# Nanobody replacements against a Pseudomonas ArsR family regulator

The target was an ArsR family transcriptional regulator from Pseudomonas.

Target sequence: MLPLTALANSDRLRLLYLLSQGERNGSDLESMLGIQQPTLSQHLTVLRREELVKTRREGRQVFNRISTPAALAVIQTLYDQFCAGEAP

Starting nanobody, numbered sequentially like the target: QVQLVESGGGSVQAGGSLRLSCAASGVTSSIAVMGWFRQAPGKQREFVAAISWRSGRTYYADSVKGRFTITRDNAKNTMYLQMDSLKPEDTAVYYCNAVTVYGDGILRQYWGQGTQVTVSS

Computed backbone of the complex, before any changes:
Amino acid sequence: MLPLTALANSDRLRLLYLLSQGERNGSDLESMLGIQQPTLSQHLTVLRREELVKTRREGRQVFNRISTPAALAVIQTLYDQFCAGEAP
Amino acid sequence: QVQLVESGGGSVQAGGSLRLSCAASGVTSSIAVMGWFRQAPGKQREFVAAISWRSGRTYYADSVKGRFTITRDNAKNTMYLQMDSLKPEDTAVYYCNAVTVYGDGILRQYWGQGTQVTVSS
Repeated sequence: MLPLTALANSDRLRLLYLLSQGERNGSDLESMLGIQQPTLSQHLTVLRREELVKTRREGRQVFNRISTPAALAVIQTLYDQFCAGEAP
Repeated sequence: QVQLVESGGGSVQAGGSLRLSCAASGVTSSIAVMGWFRQAPGKQREFVAAISWRSGRTYYADSVKGRFTITRDNAKNTMYLQMDSLKPEDTAVYYCNAVTVYGDGILRQYWGQGTQVTVSS
């Protein structure tokens, strides 16, 4: 079951699209999206609660990843339909 | 009032093949993604495969990659799952899923009633 409400935010969708490209830690996400704390943490909390994102620890770093291929399919499709025209 | 109707389920020996179909009717918005999930008795529903409707890009669970092929026929609003090299662990009820997008960006998710697939050893 996909939590579609969590996907209906453009910042969360952009965040998820970057994660669809590979695992990222919080510093990478901040710099790549231009989203600062605490907003980034709030988005990640929503995405983890909805089981769209999982985390793993490696030393002091926390890496975020898309949890399932089902989420990946929807994220990439929605990004292509709603966000692709935003790229330079 | 989107309705999803699965067909093609049944019983087959290990190593055999089956082809599932899912026809979507009553679609008044754009289909974004269609896919298959499955649920074995006592287990949680798990993802099997999905296809992005406009692009045709496909996605698979690791457990079925190389054995299952998802396709679609845009003209018929129908999705197919070709299942080859079937194993007893593929035994489950298979559910069709669709995610649609309305003009204002509202997303809706729809499920079929499921079709039983049984693979005997």

Every structure and effect described here came from computational prediction, and none was measured.

## R57S and R108F

R57S with R108F was expected to weaken the complex relative to the starting design, the initial template. In the binder, R57 of CDR2 had hydrogen-bonded to target Q76, while R108 of CDR3 only grazed target L4. The candidate could not be placed reliably. Serine may have been too short to reach Q76, but the two effects could not be separated.

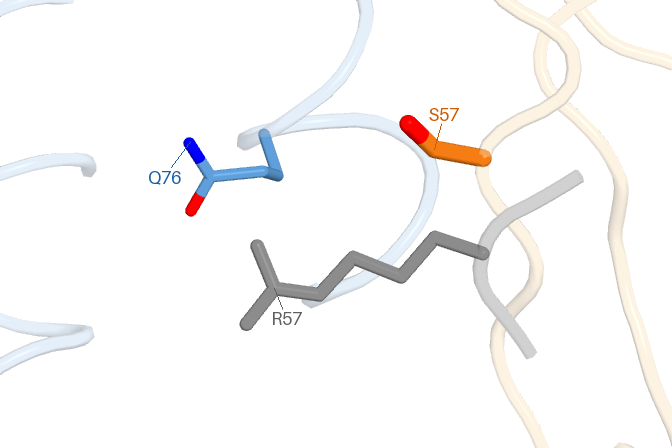
R57S beside target Q76, with the old side chain in gray, the new one in orange and target residues in blue. These views use one predicted model apiece and draw its polar contacts as dashes; the text counts only contacts that most of the models share.

## V101Y

For V101Y, the computed outcome was negative for binding. The binder's V101, in CDR3, had rested against target F82. Tyrosine can pack well with phenylalanine, yet no dependable pose emerged on this template, and the contacts did not reveal why.

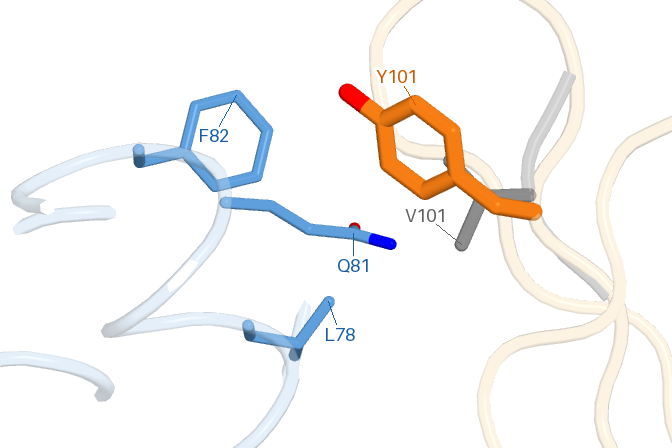
V101Y with target L78, Q81 and F82.

## R57T

The R57T candidate was predicted to bind more weakly than the template, and its placement was uncertain. Threonine, like serine, is polar but much shorter than arginine. This lone replacement suggested that the binder needed arginine's reach to hydrogen-bond with target Q76.

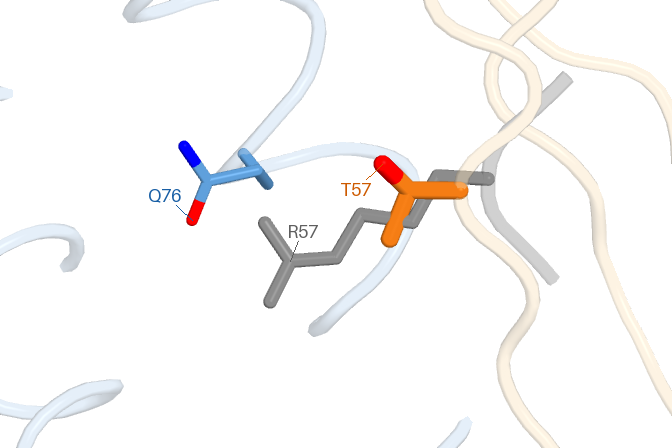
R57T with target Q76.

## A32L

A32L was expected to leave the strength of the complex about unchanged. The binder's A32, in CDR1, had only brushed target T77 and Q81. Leucine packed against target T77 and L78, and binder L107 picked up target L7. The added nonpolar contact brought no clear advantage, so the template was retained.

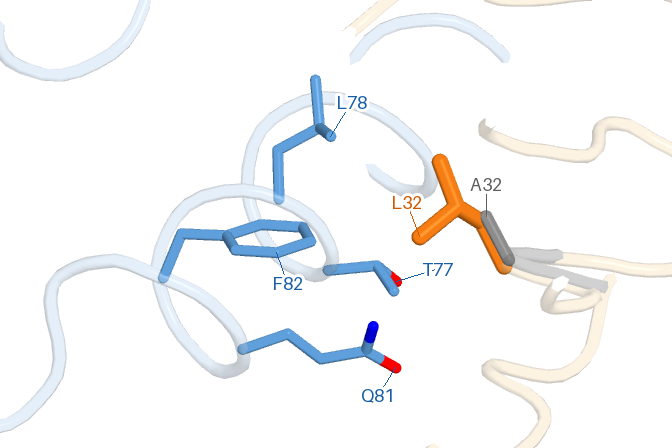
A32L with target T77, L78, Q81 and F82.

## Y59D and G105S

Y59D with G105S was computed to be unfavorable for binding. The binder's Y59, in CDR2, had lain against target L72 and A73 and hydrogen-bonded to Q76; its G105, in CDR3, scarcely met target F82. No trustworthy pose remained. Exchanging a ring for a short, charged group beside nonpolar residues was a plausible cause, although G105S may have contributed.

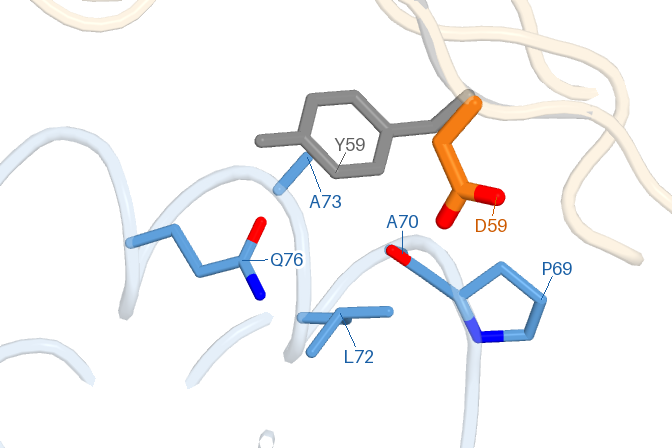
Y59D, laid onto the template's pose, with target P69, A70, L72, A73 and Q76.

## L107F

With L107F, the binder was predicted to hold the target less tightly than the template did. Its L107, in CDR3, had packed against target L4 and L78. Phenylalanine preserved the hydrophobic character, but this candidate had no well-defined pose, leaving the loss unexplained.

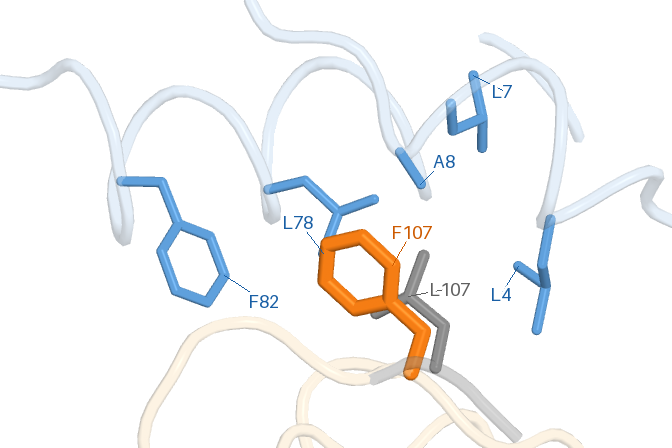
L107F with target L4, L7, A8, L78 and F82.

## A32P and Q109R

A32P with Q109R was expected to weaken the complex. Binder A32 had made only glancing contacts, whereas Q109 in CDR3 had hydrogen-bonded to the backbone of target L2. The new pose was unreliable. Proline could have constrained CDR1, or arginine could have disrupted the backbone bond; neither was tested alone.

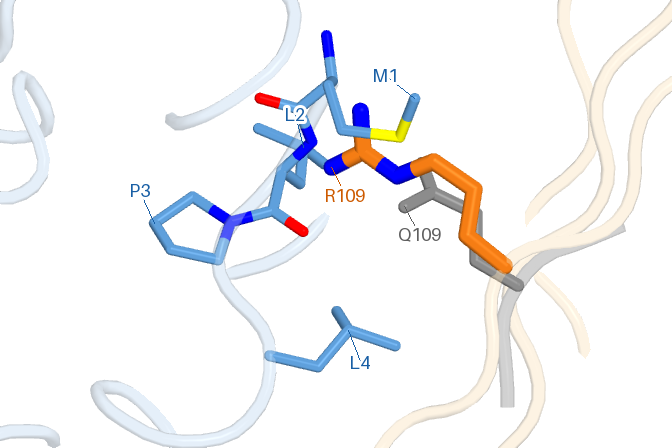
Q109R, laid onto the template's pose, with target M1, L2, P3 and L4.

## V101A

For V101A, the computed effect on binding was essentially flat. Alanine at binder position 101 still packed against target F82, suggesting that valine's extra methyl groups added little. The template stayed as it was.

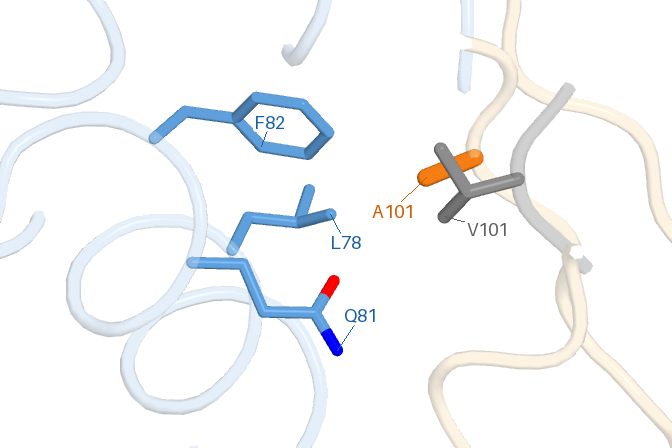
V101A with target L78, Q81 and F82.

## S52G

The S52G candidate was predicted to bind more weakly than the template. The binder's S52, in CDR2, had hydrogen-bonded to target T77. Glycine removed the hydroxyl and allowed more backbone freedom, either of which might explain why no convincing pose was found.

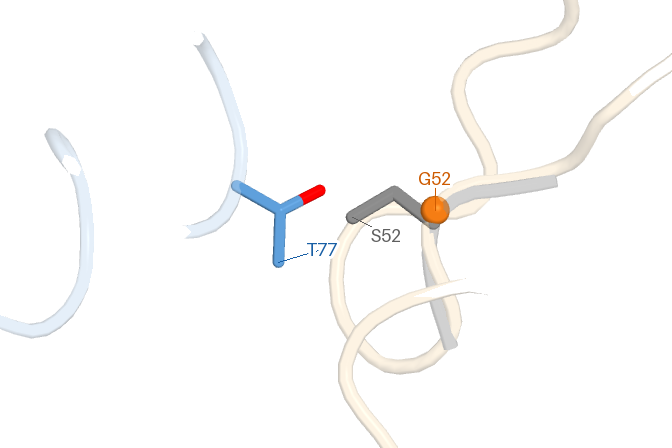
S52G with target T77.

## G35L

G35L was expected to strengthen the complex. The binder's G35, in CDR1, had made no consistent target contact, but leucine reached target A70, plausibly filling space left between two very small residues. Although binder framework residue W111 lost its contact with target M1, this candidate became the template.

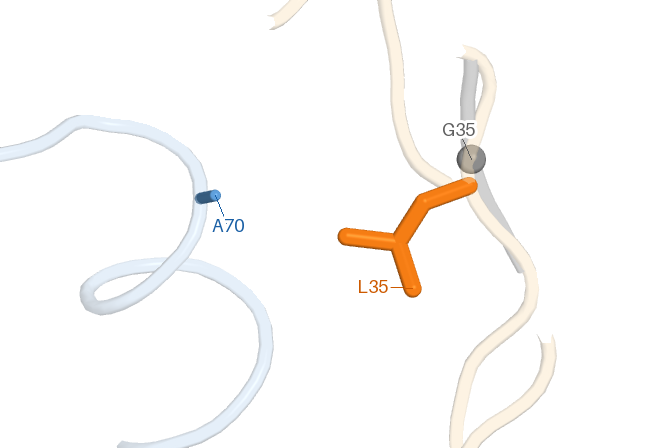
G35L with target A70.

## Y59F and V101L

Y59F with V101L was computed to be roughly neutral for binding, and neither was kept. Binder F59 still packed against target A73 and Q76 but lacked the hydrogen bond to Q76. Binder L101 gave up target F82 and only skimmed L78, while binder L107 gained target L7. The ring at 59 appeared to matter more than its hydroxyl, though opposing effects could have cancelled.

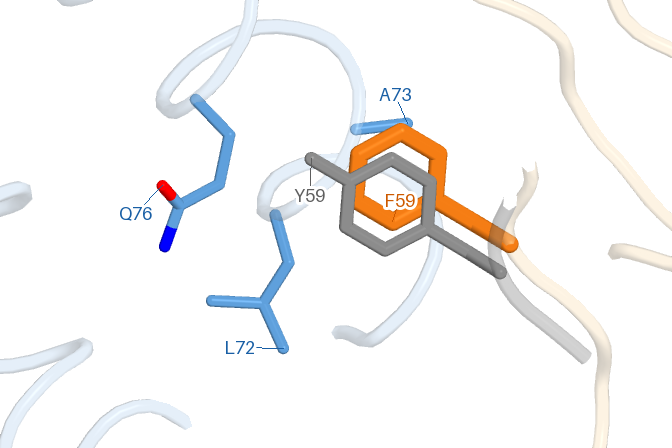
Y59F with target L72, A73 and Q76.

## G105Y and L107F

With G105Y and L107F, the candidate was predicted to bind more strongly and became the template. Binder position 105, previously without a stable contact, now packed against target A8, S10 and F82. Binder F107 kept target L4 and L78 and added L7, A8 and F82.

The rings appeared to cover a largely hydrophobic surface formed by both ends of the target sequence. L107F alone had been unfavorable, so its effect may have depended on binder Y105 or on the L35 introduced since.

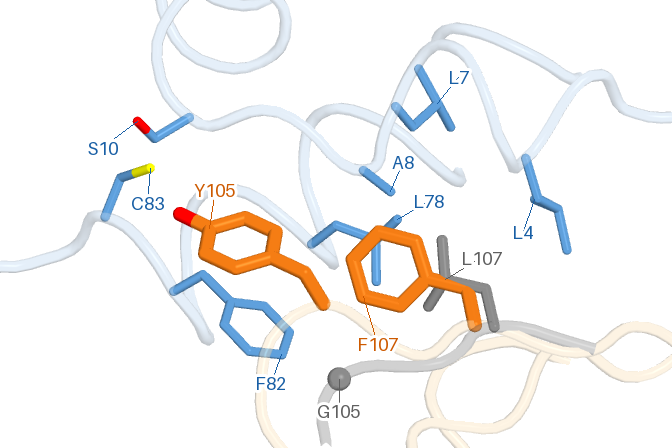
L107F and G105Y with target L4, L7, A8, S10, L78, F82 and C83.

## A32V and Q109Y

A32V with Q109Y was expected to weaken the complex greatly. Binder A32 had lightly touched target T77, L78 and Q81, while binder Q109 had packed against target L2 and L4 and bonded to the L2 backbone. The candidate could not be positioned with confidence. Both candidates lacking Q109 had fared poorly, hinting that its amide mattered, but both had also altered position 32.

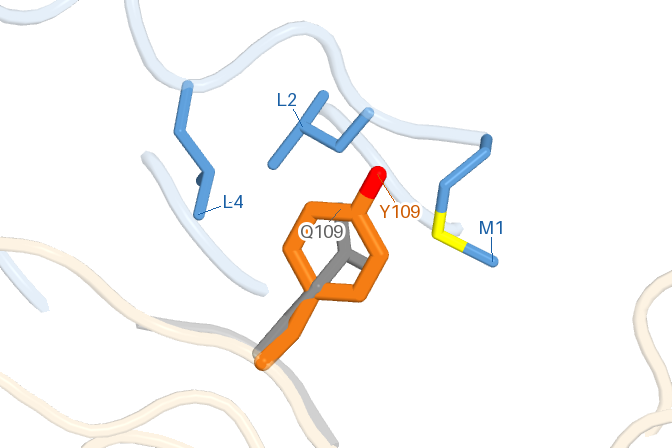
Q109Y with target M1, L2 and L4.

## S52G and Y105V

For S52G with Y105V, the computed outcome was strongly negative for binding, with no credible pose. The binder lost both the hydroxyl that had bonded to target T77 and the ring that had covered target A8, S10 and F82. S52G had already been unfavorable alone, so valine's share of the loss was uncertain.

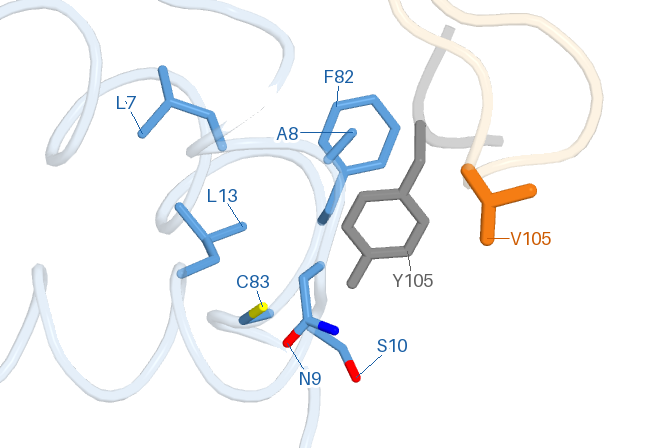
Y105V with target L7, A8, N9, S10, L13, F82 and C83.

## S52R

The S52R candidate was predicted to bind more weakly than the template. Arginine nevertheless kept the hydrogen bond to target T77, packed against Q76 and T77, and formed a salt bridge with D80. Binder V33 and Y59 also gained packing against target A73 and Q76, respectively. These contacts did not explain the decline, though confining a long, charged side chain may have carried a cost.

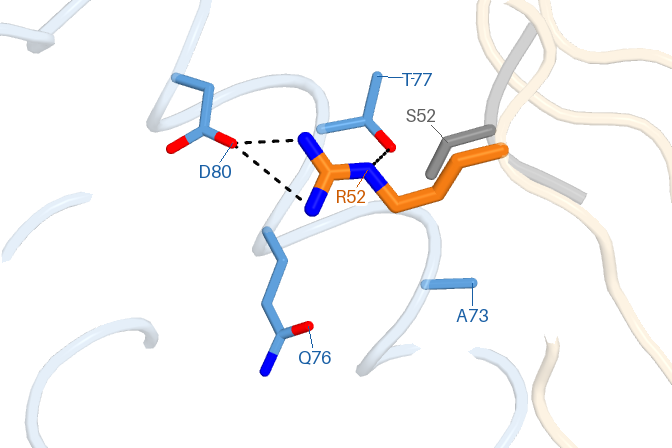
S52R with target A73, Q76, T77 and D80.

## S52N and Y105F

S52N with Y105F was expected to weaken the complex. Binder N52 packed against target T77 without serine's hydrogen bond. Binder F105 kept target S10 and F82 but exchanged A8 for L13. Either replacement could have been responsible, although every departure from serine at 52 had accompanied a predicted loss.

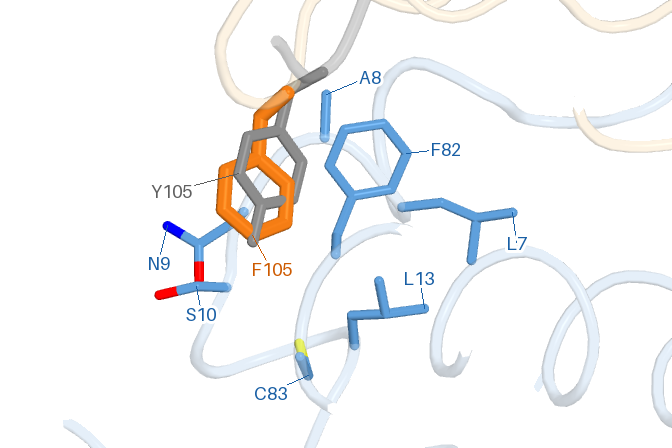
Y105F with target L7, A8, N9, S10, L13, F82 and C83.

## A32L and V101Y

A32L with V101Y was computed to favor binding, and both were carried forward. Binder L32 turned glancing contacts into packing against target T77 and L78, while binder Y101 extended from target F82 to L78 and P88. Nearby, binder V33 gained target A73, R54 gained Q81, and V99 moved from L4 to V74. Binder Y105 lost target F82, and F107 lost A8.

On the starting design, A32L had been neutral and V101Y unfavorable. Their joint benefit suggested that they depended on each other, on the intervening replacements, or on both.

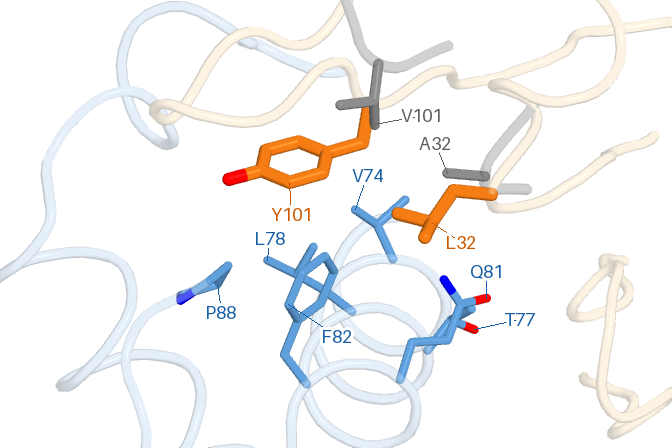
A32L and V101Y with target V74, T77, L78, Q81, F82 and P88.

## The resulting design and the target's preferences

The best design overall carried A32L, G35L, V101Y, G105Y and L107F. It was predicted to bind far better than the starting design, with moderate confidence in the modelled interface.

Final sequence: QVQLVESGGGSVQAGGSLRLSCAASGVTSSILVMLWFRQAPGKQREFVAAISWRSGRTYYADSVKGRFTITRDNAKNTMYLQMDSLKPEDTAVYYCNAVTYYGDYIFRQYWGQGTQVTVSS

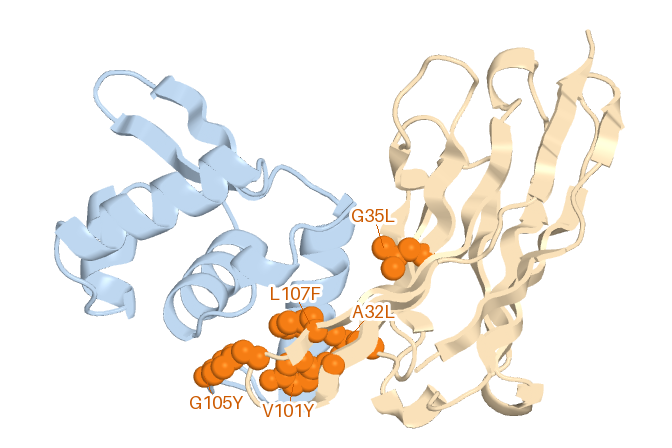
The final complex, with the target in pale blue, the binder in pale orange and side chains that differ from the start as orange spheres.

The predictions favored nonpolar coverage of the target's helical surface from P69 to F82. Binder F47 and L35 met target A70, V33 and V99 met V74, and L32 and Y101 met L78. Near the target's N-terminus they favored aromatic rings, with binder Y105 against A8, S10 and L13, and F107 bridging L4, L7 and L13 to L78. Only G35L gave a predicted gain alone; the other retained replacements helped as pairs.

Around this packing, the predictions favored keeping the binder's polar partners: a small hydroxyl at 52 for target T77, a long arginine at 57 for Q76 and, less certainly, glutamine at 109 for the L2 backbone. Position 59 appeared to need a ring against target A73. Changes to avoid included replacing S52, even to gain a salt bridge, shortening R57, and probably putting aspartate at 59 or valine at 105. Larger rings at 101 and 107 were disfavored singly on the starting design and favored only among enlarged neighbors.